Editing a nanobody against a DUF4115 domain-containing protein

The target is a DUF4115 domain-containing protein from Ottowia.

Target sequence: MGAKKVRVEFVDGSGQGVGGLNVKATGCGELQTAPTGQAFFLVDEENFAITVNGAEVYKGTLSSLPEKIVFKQDGGSWKAA

Starting nanobody: EVQLVESGGGLVQPGGSLRLSCAASGRTDSIDVMAWYRQAPGKGRELVAGIFSNGMINYADSVKGRFTISRDNAKNTLYLQMNSLRPEDTAVYYCAAYGPIIIGGRPSTVDLKGYWGQGTLVTVSS

Structure prediction before any mutation:
């Protein structure tokens, strides 16, 4: 299994990107989302997770990876769309 | 095809610094991300840092704040500045480059083809 580019996007209730979120993927260090709400990770483990401010919001596999994982703000947490 | 050649490894005392270089040649125009990996004796290879074509950078938690990845696009050279080195940083460091795989005449947005250098040894020991 080769590495893949994992693209995430965090948007608020109006669909606007949320910058400055502290996000992390398996095997990668924490980084902040761009003003567009986007971040990129190079992931080389088949099973991976994504956290926001230390809380896990997603588990997935590289074999089922979509082109982009969009997270919408939901009552103080984040849900994948 | 892309060829990658690492240099700059060596023996250094704890707390010291080293700068690794990775010269890329060949078809470098399609590279989307370049990265440093390392492999310590008896361990699996792990990501140290990556830099994407859009400027975003990833670091492993264990090196964040101590290591800095950078790229000189004019020289097609990737760098890793390693400061505050510790014995646990001892490893063979590998340069990697990833470009999209072509599917149906179009570059994949997810699937990448990886190219690897031969590695350069970094030993941190008193």
């Amino acid at each position: 299994m080769g590495a893949k580019k994992v693209r995430v996007e965090f948007v608020d209730g109006s669909g606007q990107g949320v910058g400055g979120l502290n996000v992390k993927a398996t095997g990668c260090g924490e980084l902040q989302t761009a003003p567009t709400g986007q971040a990129f990770f190079l992931v080389d483990e088949e099973n991976f997770a994504i956290t926001v401010n230390g809380a896990e919001v997603y588990k997935g596999t590289l074999s089922s990876l979509p082109e982009k994982i969009v997270f919408k703000q939901d009552g103080g947490s984040w849900k994948a769309a | 095809e892309v060829q990658l050649v690492e240099s700059g490894g060596g023996l250094v005392q704890p707390g010291g610094s080293l700068r690794l270089s990775c010269a890329a040649s060949g078809r470098t125009d399609s590279i989307d991300v370049m990265a440093w990996y390392r492999q310590a004796p008896g361990k699996g290879r792990e990501l140290v840092a990556g830099i994407f074509s859009n400027g975003m950078i990833n670091y492993a938690d264990s090196v964040k704040g101590r290591f800095t990845i950078s790229r000189d696009n004019a020289k097609n050279t990737l760098y890793l500045q390693m400061n505050s080195l510790r014995p646990e940083d001892t490893a063979v460091y590998y340069c990697a480059a990833y470009g999209p795989i072509i599917i149906g005449g179009r570059p994949s947005t997810v699937d990448l083809k990886g190219y690897w250098g031969q590695g350069t040894l970094v030993t941190v020991s008193s």

Every structure here comes from a model, and every effect on binding is predicted from those modelled interfaces rather than measured.

Step 1. A35I, in the nanobody's CDR1 (residues are numbered sequentially along each chain), ranks lower than the starting design. The alanine only grazes the target's L42, and with isoleucine in its place the nanobody has no reliable predicted position on the target. There may be too little room here for a larger, branched side chain. The starting design remains the parent, meaning the best design so far and the one that receives the next edit.

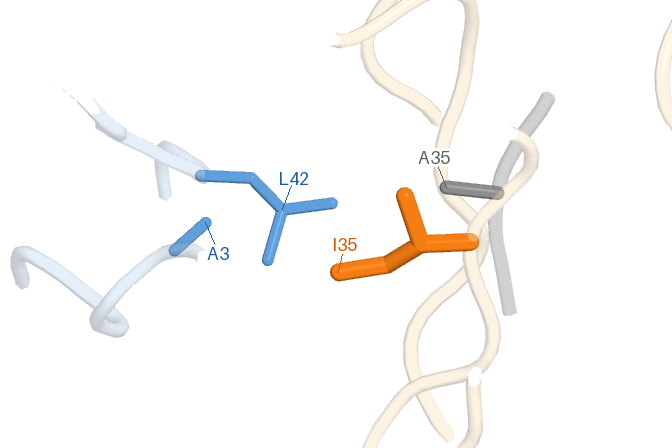
A35I near the target's A3 and L42, with the old side chain in gray, the new one in orange and target residues in blue. In every panel, a dashed line is a polar contact in that particular model; the text follows the consensus of the predictions, so the two can differ.

Step 2. T109S, in CDR3, leaves the ranking about where it was. Serine still rests against the target's E67 but drops the hydrogen bond that threonine makes to it. Elsewhere, binder V110 trades its contact with target K4 for a backbone hydrogen bond to K5, and binder V33 loses touch with target L42. These shifts may offset one another, and the edit is not kept.

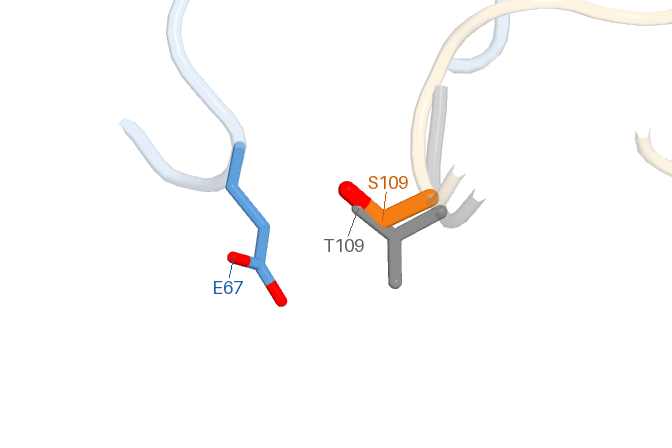
T109S beside the target's E67.

Step 3. With V33I, in CDR1, the design ranks higher. Valine touches only the target's L42, while isoleucine, one carbon larger, reaches K5 as well. Lysine has a long hydrocarbon stem beneath its charge, so it plausibly offers extra nonpolar surface to cover. Binder V110 also exchanges its packing against target K4 for a backbone hydrogen bond with K5. This design becomes the parent.

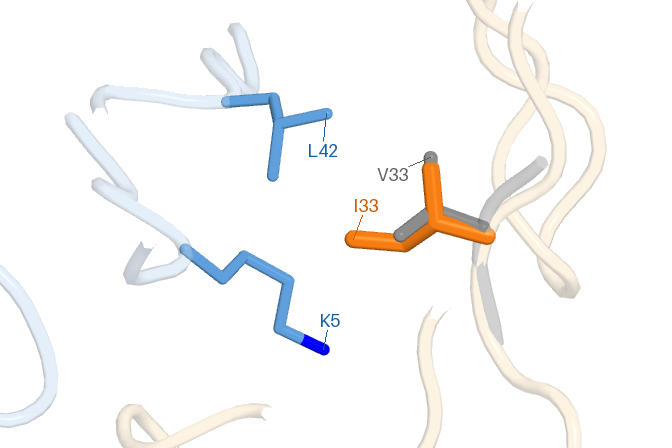
V33I with the target's K5 and L42.

Step 4. N58Y, in CDR2, ranks far lower. In the parent, the asparagine hydrogen-bonds to the backbone of target G29 and leans on L31. Tyrosine keeps only the L31 contact, and the binder's framework residue Y37 comes away from target L42. A bulky ring seems a poor substitute for a small amide that can pair with the target's main chain. N58 stays.

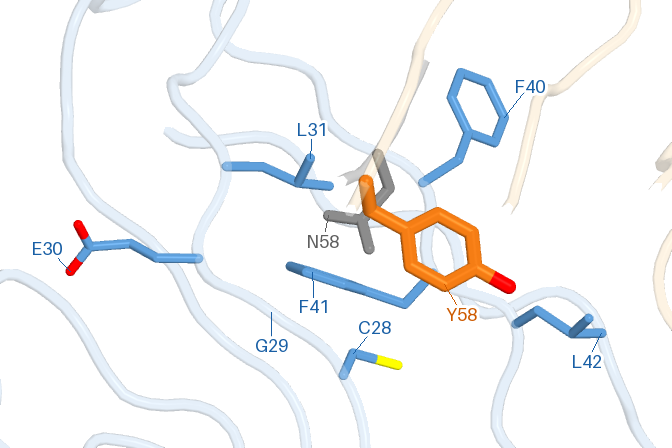
N58Y among target residues including G29, L31, F40 and L42.

Step 5. The pair F52Y+V110L ranks far below the parent. Binder F52, in CDR2, normally nestles against the target's K5, F40, F41 and L42, while binder V110, in CDR3, touches target L65 and shares a backbone hydrogen bond with K5. The variant cannot be placed on the target with confidence. The added hydroxyl, the larger leucine or both could be responsible, and neither edit is kept.

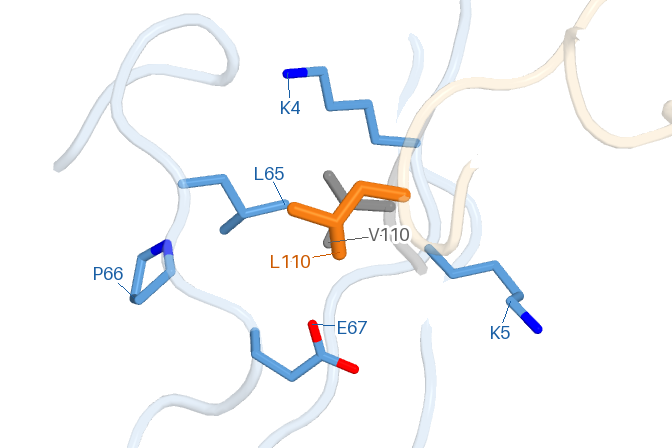
V110L, one of the two edits, with the target's K4, K5, L65, P66 and E67.

Step 6. N58I ranks lower than the parent. Isoleucine lies against the target's L31 and adds a contact with L42, but its side chain cannot replace the hydrogen bond to the backbone of target G29. Binder Y37 again loses its contact with target L42. As with tyrosine, nonpolar contact apparently fails to make up for the missing amide, so the parent stands.

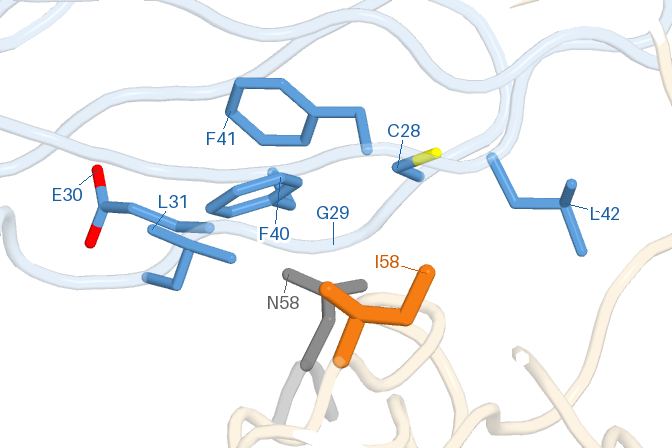
N58I with nearby target residues, including G29, L31 and L42.

Step 7. M56R+L112E drops the design far lower in the ranking. In the parent, M56 of CDR2 covers the target's A39 and F40, and L112 of CDR3 lies along the target's K4 and K5. Both edits put a charge where a nonpolar side chain was packing, and no dependable binding arrangement emerges. Glutamate near two lysines might look attractive, but this pair cannot tell us what either edit does alone. Both are discarded.

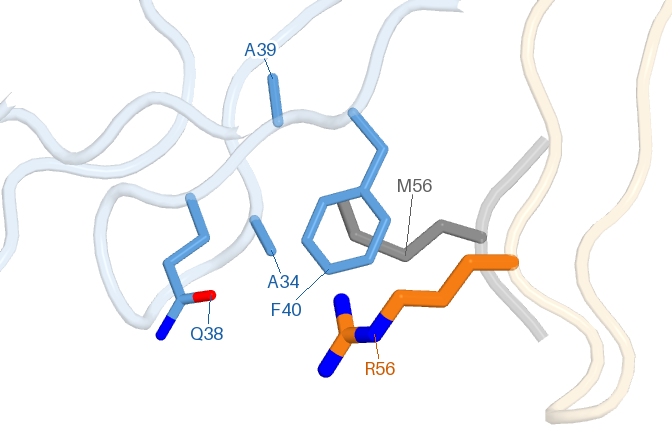
M56R, with the variant laid onto the parent's pose, near the target's A34, Q38, A39 and F40.

Step 8. M56W+T109S ranks higher. Tryptophan keeps methionine's contacts with the target's A39 and F40 and extends to L31 and Q38, while serine sits against target E67 as threonine did. Binder Y37 shifts from target L42 to D44, and binder V110 regains contact with target K4. Since T109S alone made little difference in step 2, the broad indole ring is the likelier source of the gain. Both edits join V33I in the parent.

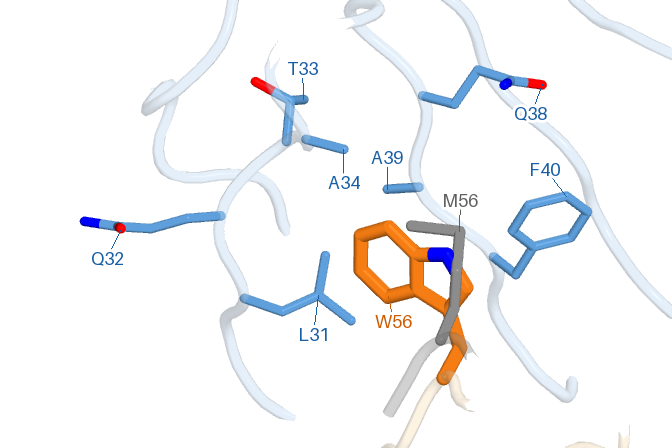
M56W with target residues including L31, A34, Q38, A39 and F40.

Step 9. After F52L, the design ranks far lower. The phenylalanine spans the target's K5, F40, F41 and L42, all on strands, whereas the leucine variant yields no trustworthy model of the complex. Leucine is also hydrophobic, which suggests that this site depends on the ring's size and flat shape as well as its oiliness. The parent keeps F52.

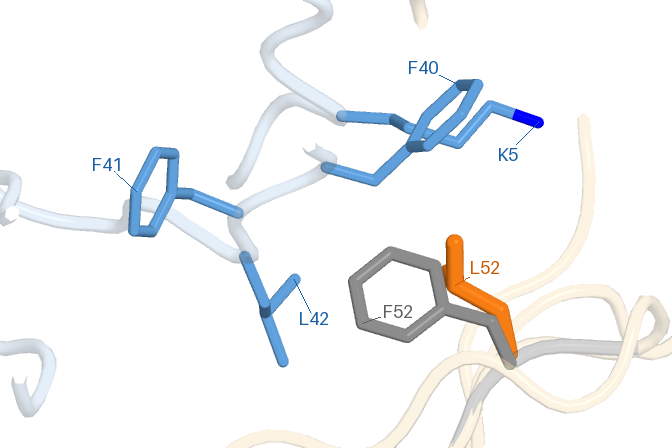
F52L, superimposed on the parent's pose, with the target's K5, F40, F41 and L42.

Step 10. V110N ranks about level with the parent. Asparagine preserves the backbone hydrogen bond with target K5 and the contact with E67. It gives up valine's packing against target K4 and gains a hydrogen bond to the backbone of P66. A new hydrogen bond need not be a net gain, since a polar group must shed water to form it. The edit is not carried forward.

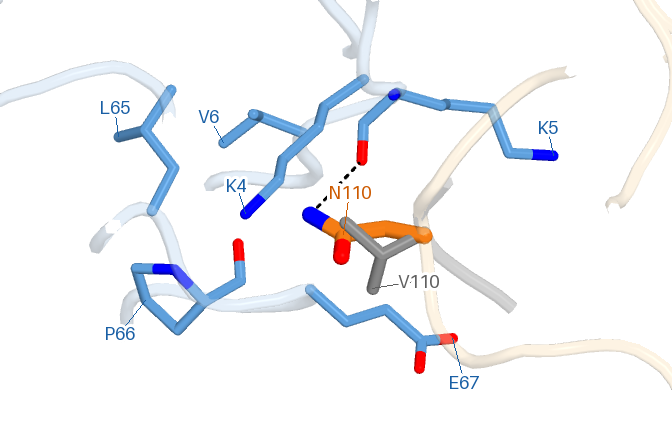
V110N among target residues including K4, K5, P66 and E67.

Step 11. V110A also makes little difference to the ranking. Alanine no longer reaches the target's K4, yet it still touches E67 and keeps the backbone hydrogen bond with K5. That bond uses only main-chain atoms, which may be why valine, asparagine and alanine serve about equally well. The parent is unchanged.

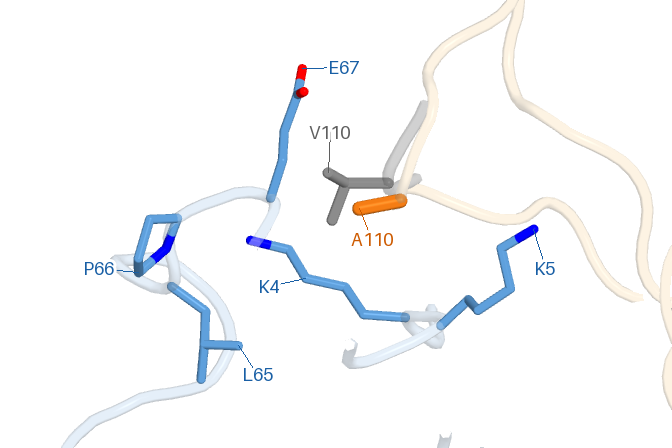
V110A with the target's K4, K5, L65, P66 and E67.

Step 12. G99V, in CDR3, moves the design higher. Neither glycine nor valine makes lasting contact with the target, and the only change elsewhere is that binder L112 stops touching target K5, so the contacts do not explain the gain. One possibility is that replacing a flexible glycine steadies the loop. G99V becomes part of the parent.

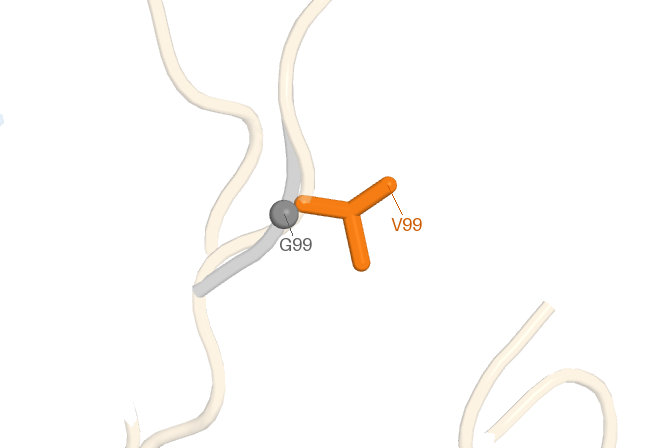
G99V, with no target residue close enough to be drawn.

Step 13. W56M, a return to the original residue, ranks far lower. In the current parent, tryptophan spreads across the target's L31, A34, Q38, A39 and F40, and methionine covers only the last two. This edit isolates position 56 in a way that step 8 did not, and it supports the idea that a wide aromatic surface suits this patch. W56 is retained.

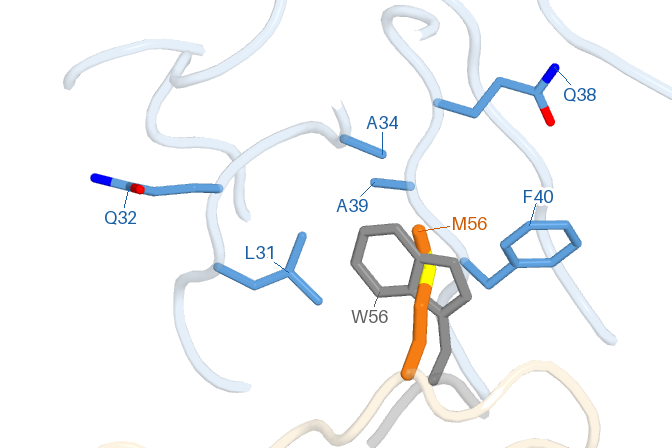
W56M beside the target's L31, Q32, A34, Q38, A39 and F40.

Step 14. With V110D, the design ranks lower. The backbone hydrogen bond with target K5 survives, but aspartate loses valine's contacts with target K4 and L65 and brings a negative charge close to E67. Binder L112 gains a backbone hydrogen bond with target A3, which does not rescue the design. Because the similarly sized but neutral asparagine was tolerated, charge repulsion is the likely cause. Valine stays.

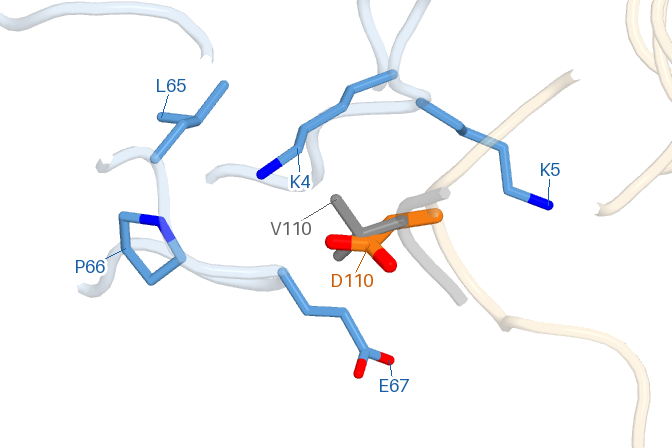
V110D near the target's K4, K5, L65, P66 and E67.

Step 15. Restoring threonine with S109T gives roughly a tie with the parent. Here the serine hydrogen-bonds to the target's E67, while threonine merely brushes K5 and E67. Together with step 2, this suggests that the bond comes and goes with little consequence and that either small hydroxyl side chain will do. The parent keeps S109.

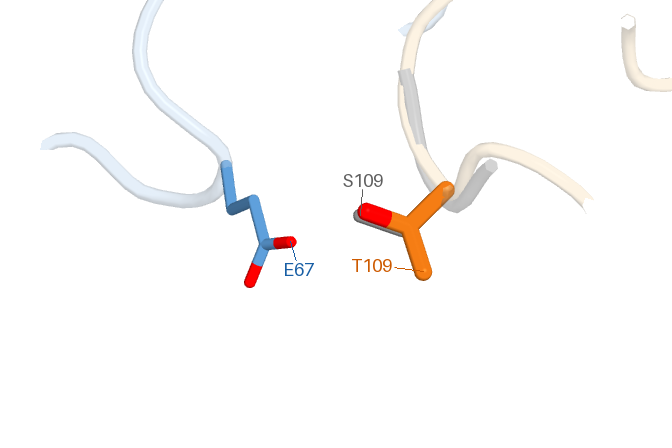
S109T next to the target's E67.

Step 16. N58D+L112I lands far lower. In this parent, N58 hydrogen-bonds to the backbone of target F40 and L42; aspartate makes neither bond and simply rests on L31. Isoleucine at 112 keeps the contact with target K4 and adds A3. Binder W56 also loses target A34, and binder Y59 loses its backbone bond with target G29. Aspartate lacks asparagine's hydrogen-bond donor, so blaming it would fit steps 4 and 6, though the two edits are not separated here. Neither is kept.

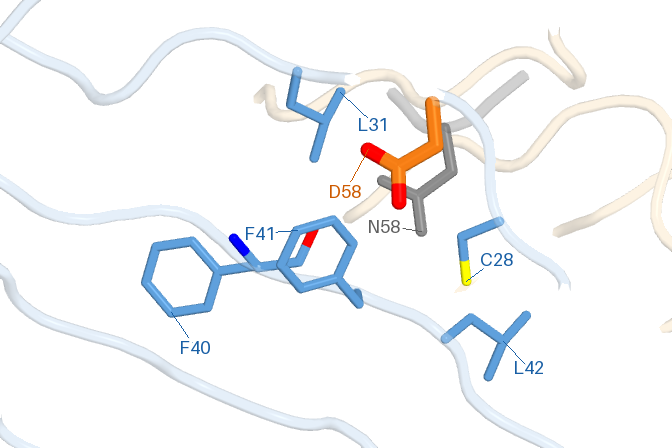
N58D, one of the two edits, with the target's C28, L31, F40, F41 and L42.

Step 17. Y98Q, in CDR3, ranks far below the parent. Tyrosine lies against the target's A3 and L42, and glutamine replaces that packing with a hydrogen bond to the A3 backbone. The wider interface shifts too: binder Y37 bonds to target A3 and binder L47 meets target L42 and D44, while binder I33 loses target K5 and binder D61 loses target G29 and E30. The ring may help seat the whole nanobody, and it remains in the parent.

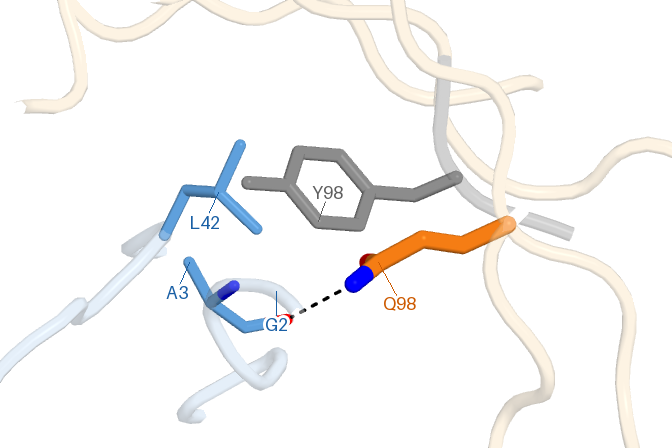
Y98Q with the target's G2, A3 and L42.

Step 18. F52T sends the design far lower. Threonine is small and partly polar, with little surface to replace a ring that touches the target's K5, F40, F41 and L42, and the variant finds no convincing placement. As with leucine, the likely problem is the loss of phenylalanine's close fit. The edit is dropped.

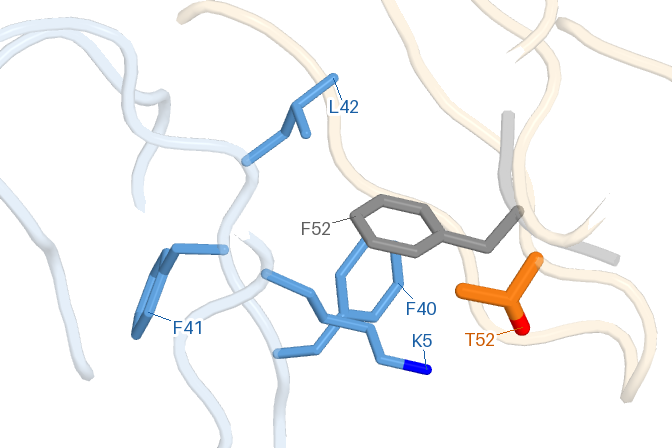
F52T, overlaid on the parent's pose, with the target's K5, F40, F41 and L42.

Step 19. I33E ranks far lower than the parent. Glutamate still touches the target's L42, but it loses isoleucine's contact with K5 and forms no salt bridge with that lysine. Binder N58 also loses its bonds to the backbone of target F40 and L42, while binder L47 picks up target C28. The site appears to favor nonpolar packing despite the positive charge nearby, and I33 stays.

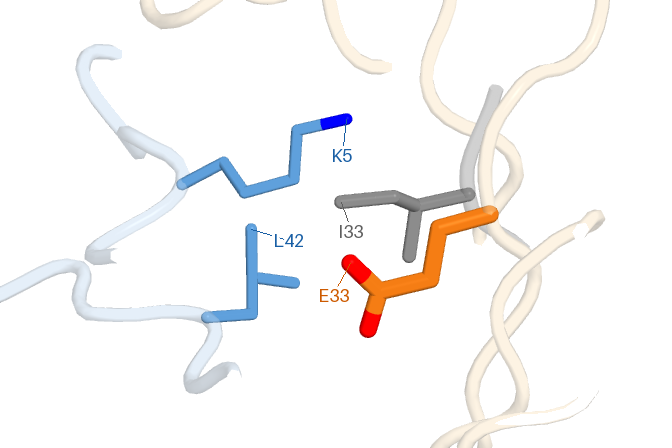
I33E beside the target's K5 and L42.

The best design overall is the parent established in step 12, which carries V33I+M56W+G99V+T109S. It ranks far higher than the starting nanobody, and its interface is predicted with confidence.

Final sequence: EVQLVESGGGLVQPGGSLRLSCAASGRTDSIDIMAWYRQAPGKGRELVAGIFSNGWINYADSVKGRFTISRDNAKNTLYLQMNSLRPEDTAVYYCAAYVPIIIGGRPSSVDLKGYWGQGTLVTVSS

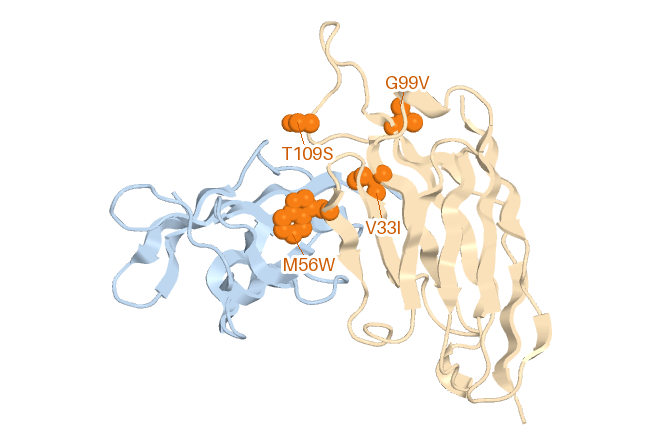
The whole final complex, with the target in pale blue, the binder in pale orange and the side chains that differ from the start as orange spheres.

For this target, the predictions favor a binder that covers the strand running from Q38 to L42, and its neighbors, with well-fitted aromatic and nonpolar side chains. On the nanobody, that means phenylalanine at 52, tryptophan at 56, tyrosine at 98 and isoleucine at 33. Position 58 does best with asparagine, whose amide can bond to the target's backbone. Valine is favored over glycine at 99, although it has no steady contact with the target.

Around that core, the modelled nanobody forms salt bridges from its D32, D111 and D61 to the target's K5, K4 and K24 respectively, and its Y59 and K64 bond to the backbone of target G29 and E30. None of these binder positions was edited, so their importance is untested, and binder L112, which touches target K4, was changed only alongside other edits. There is more freedom at binder position 109, which accepts serine or threonine, and at 110, where valine, alanine and asparagine all keep the backbone bond to target K5.

The predictions argue against giving up the rings at binder positions 52, 56 and 98, replacing the amide at 58, or enlarging A35 to isoleucine. They also disfavor a negative charge at 33, where nonpolar packing appears to matter more, and at 110, where it sits close to the target's E67.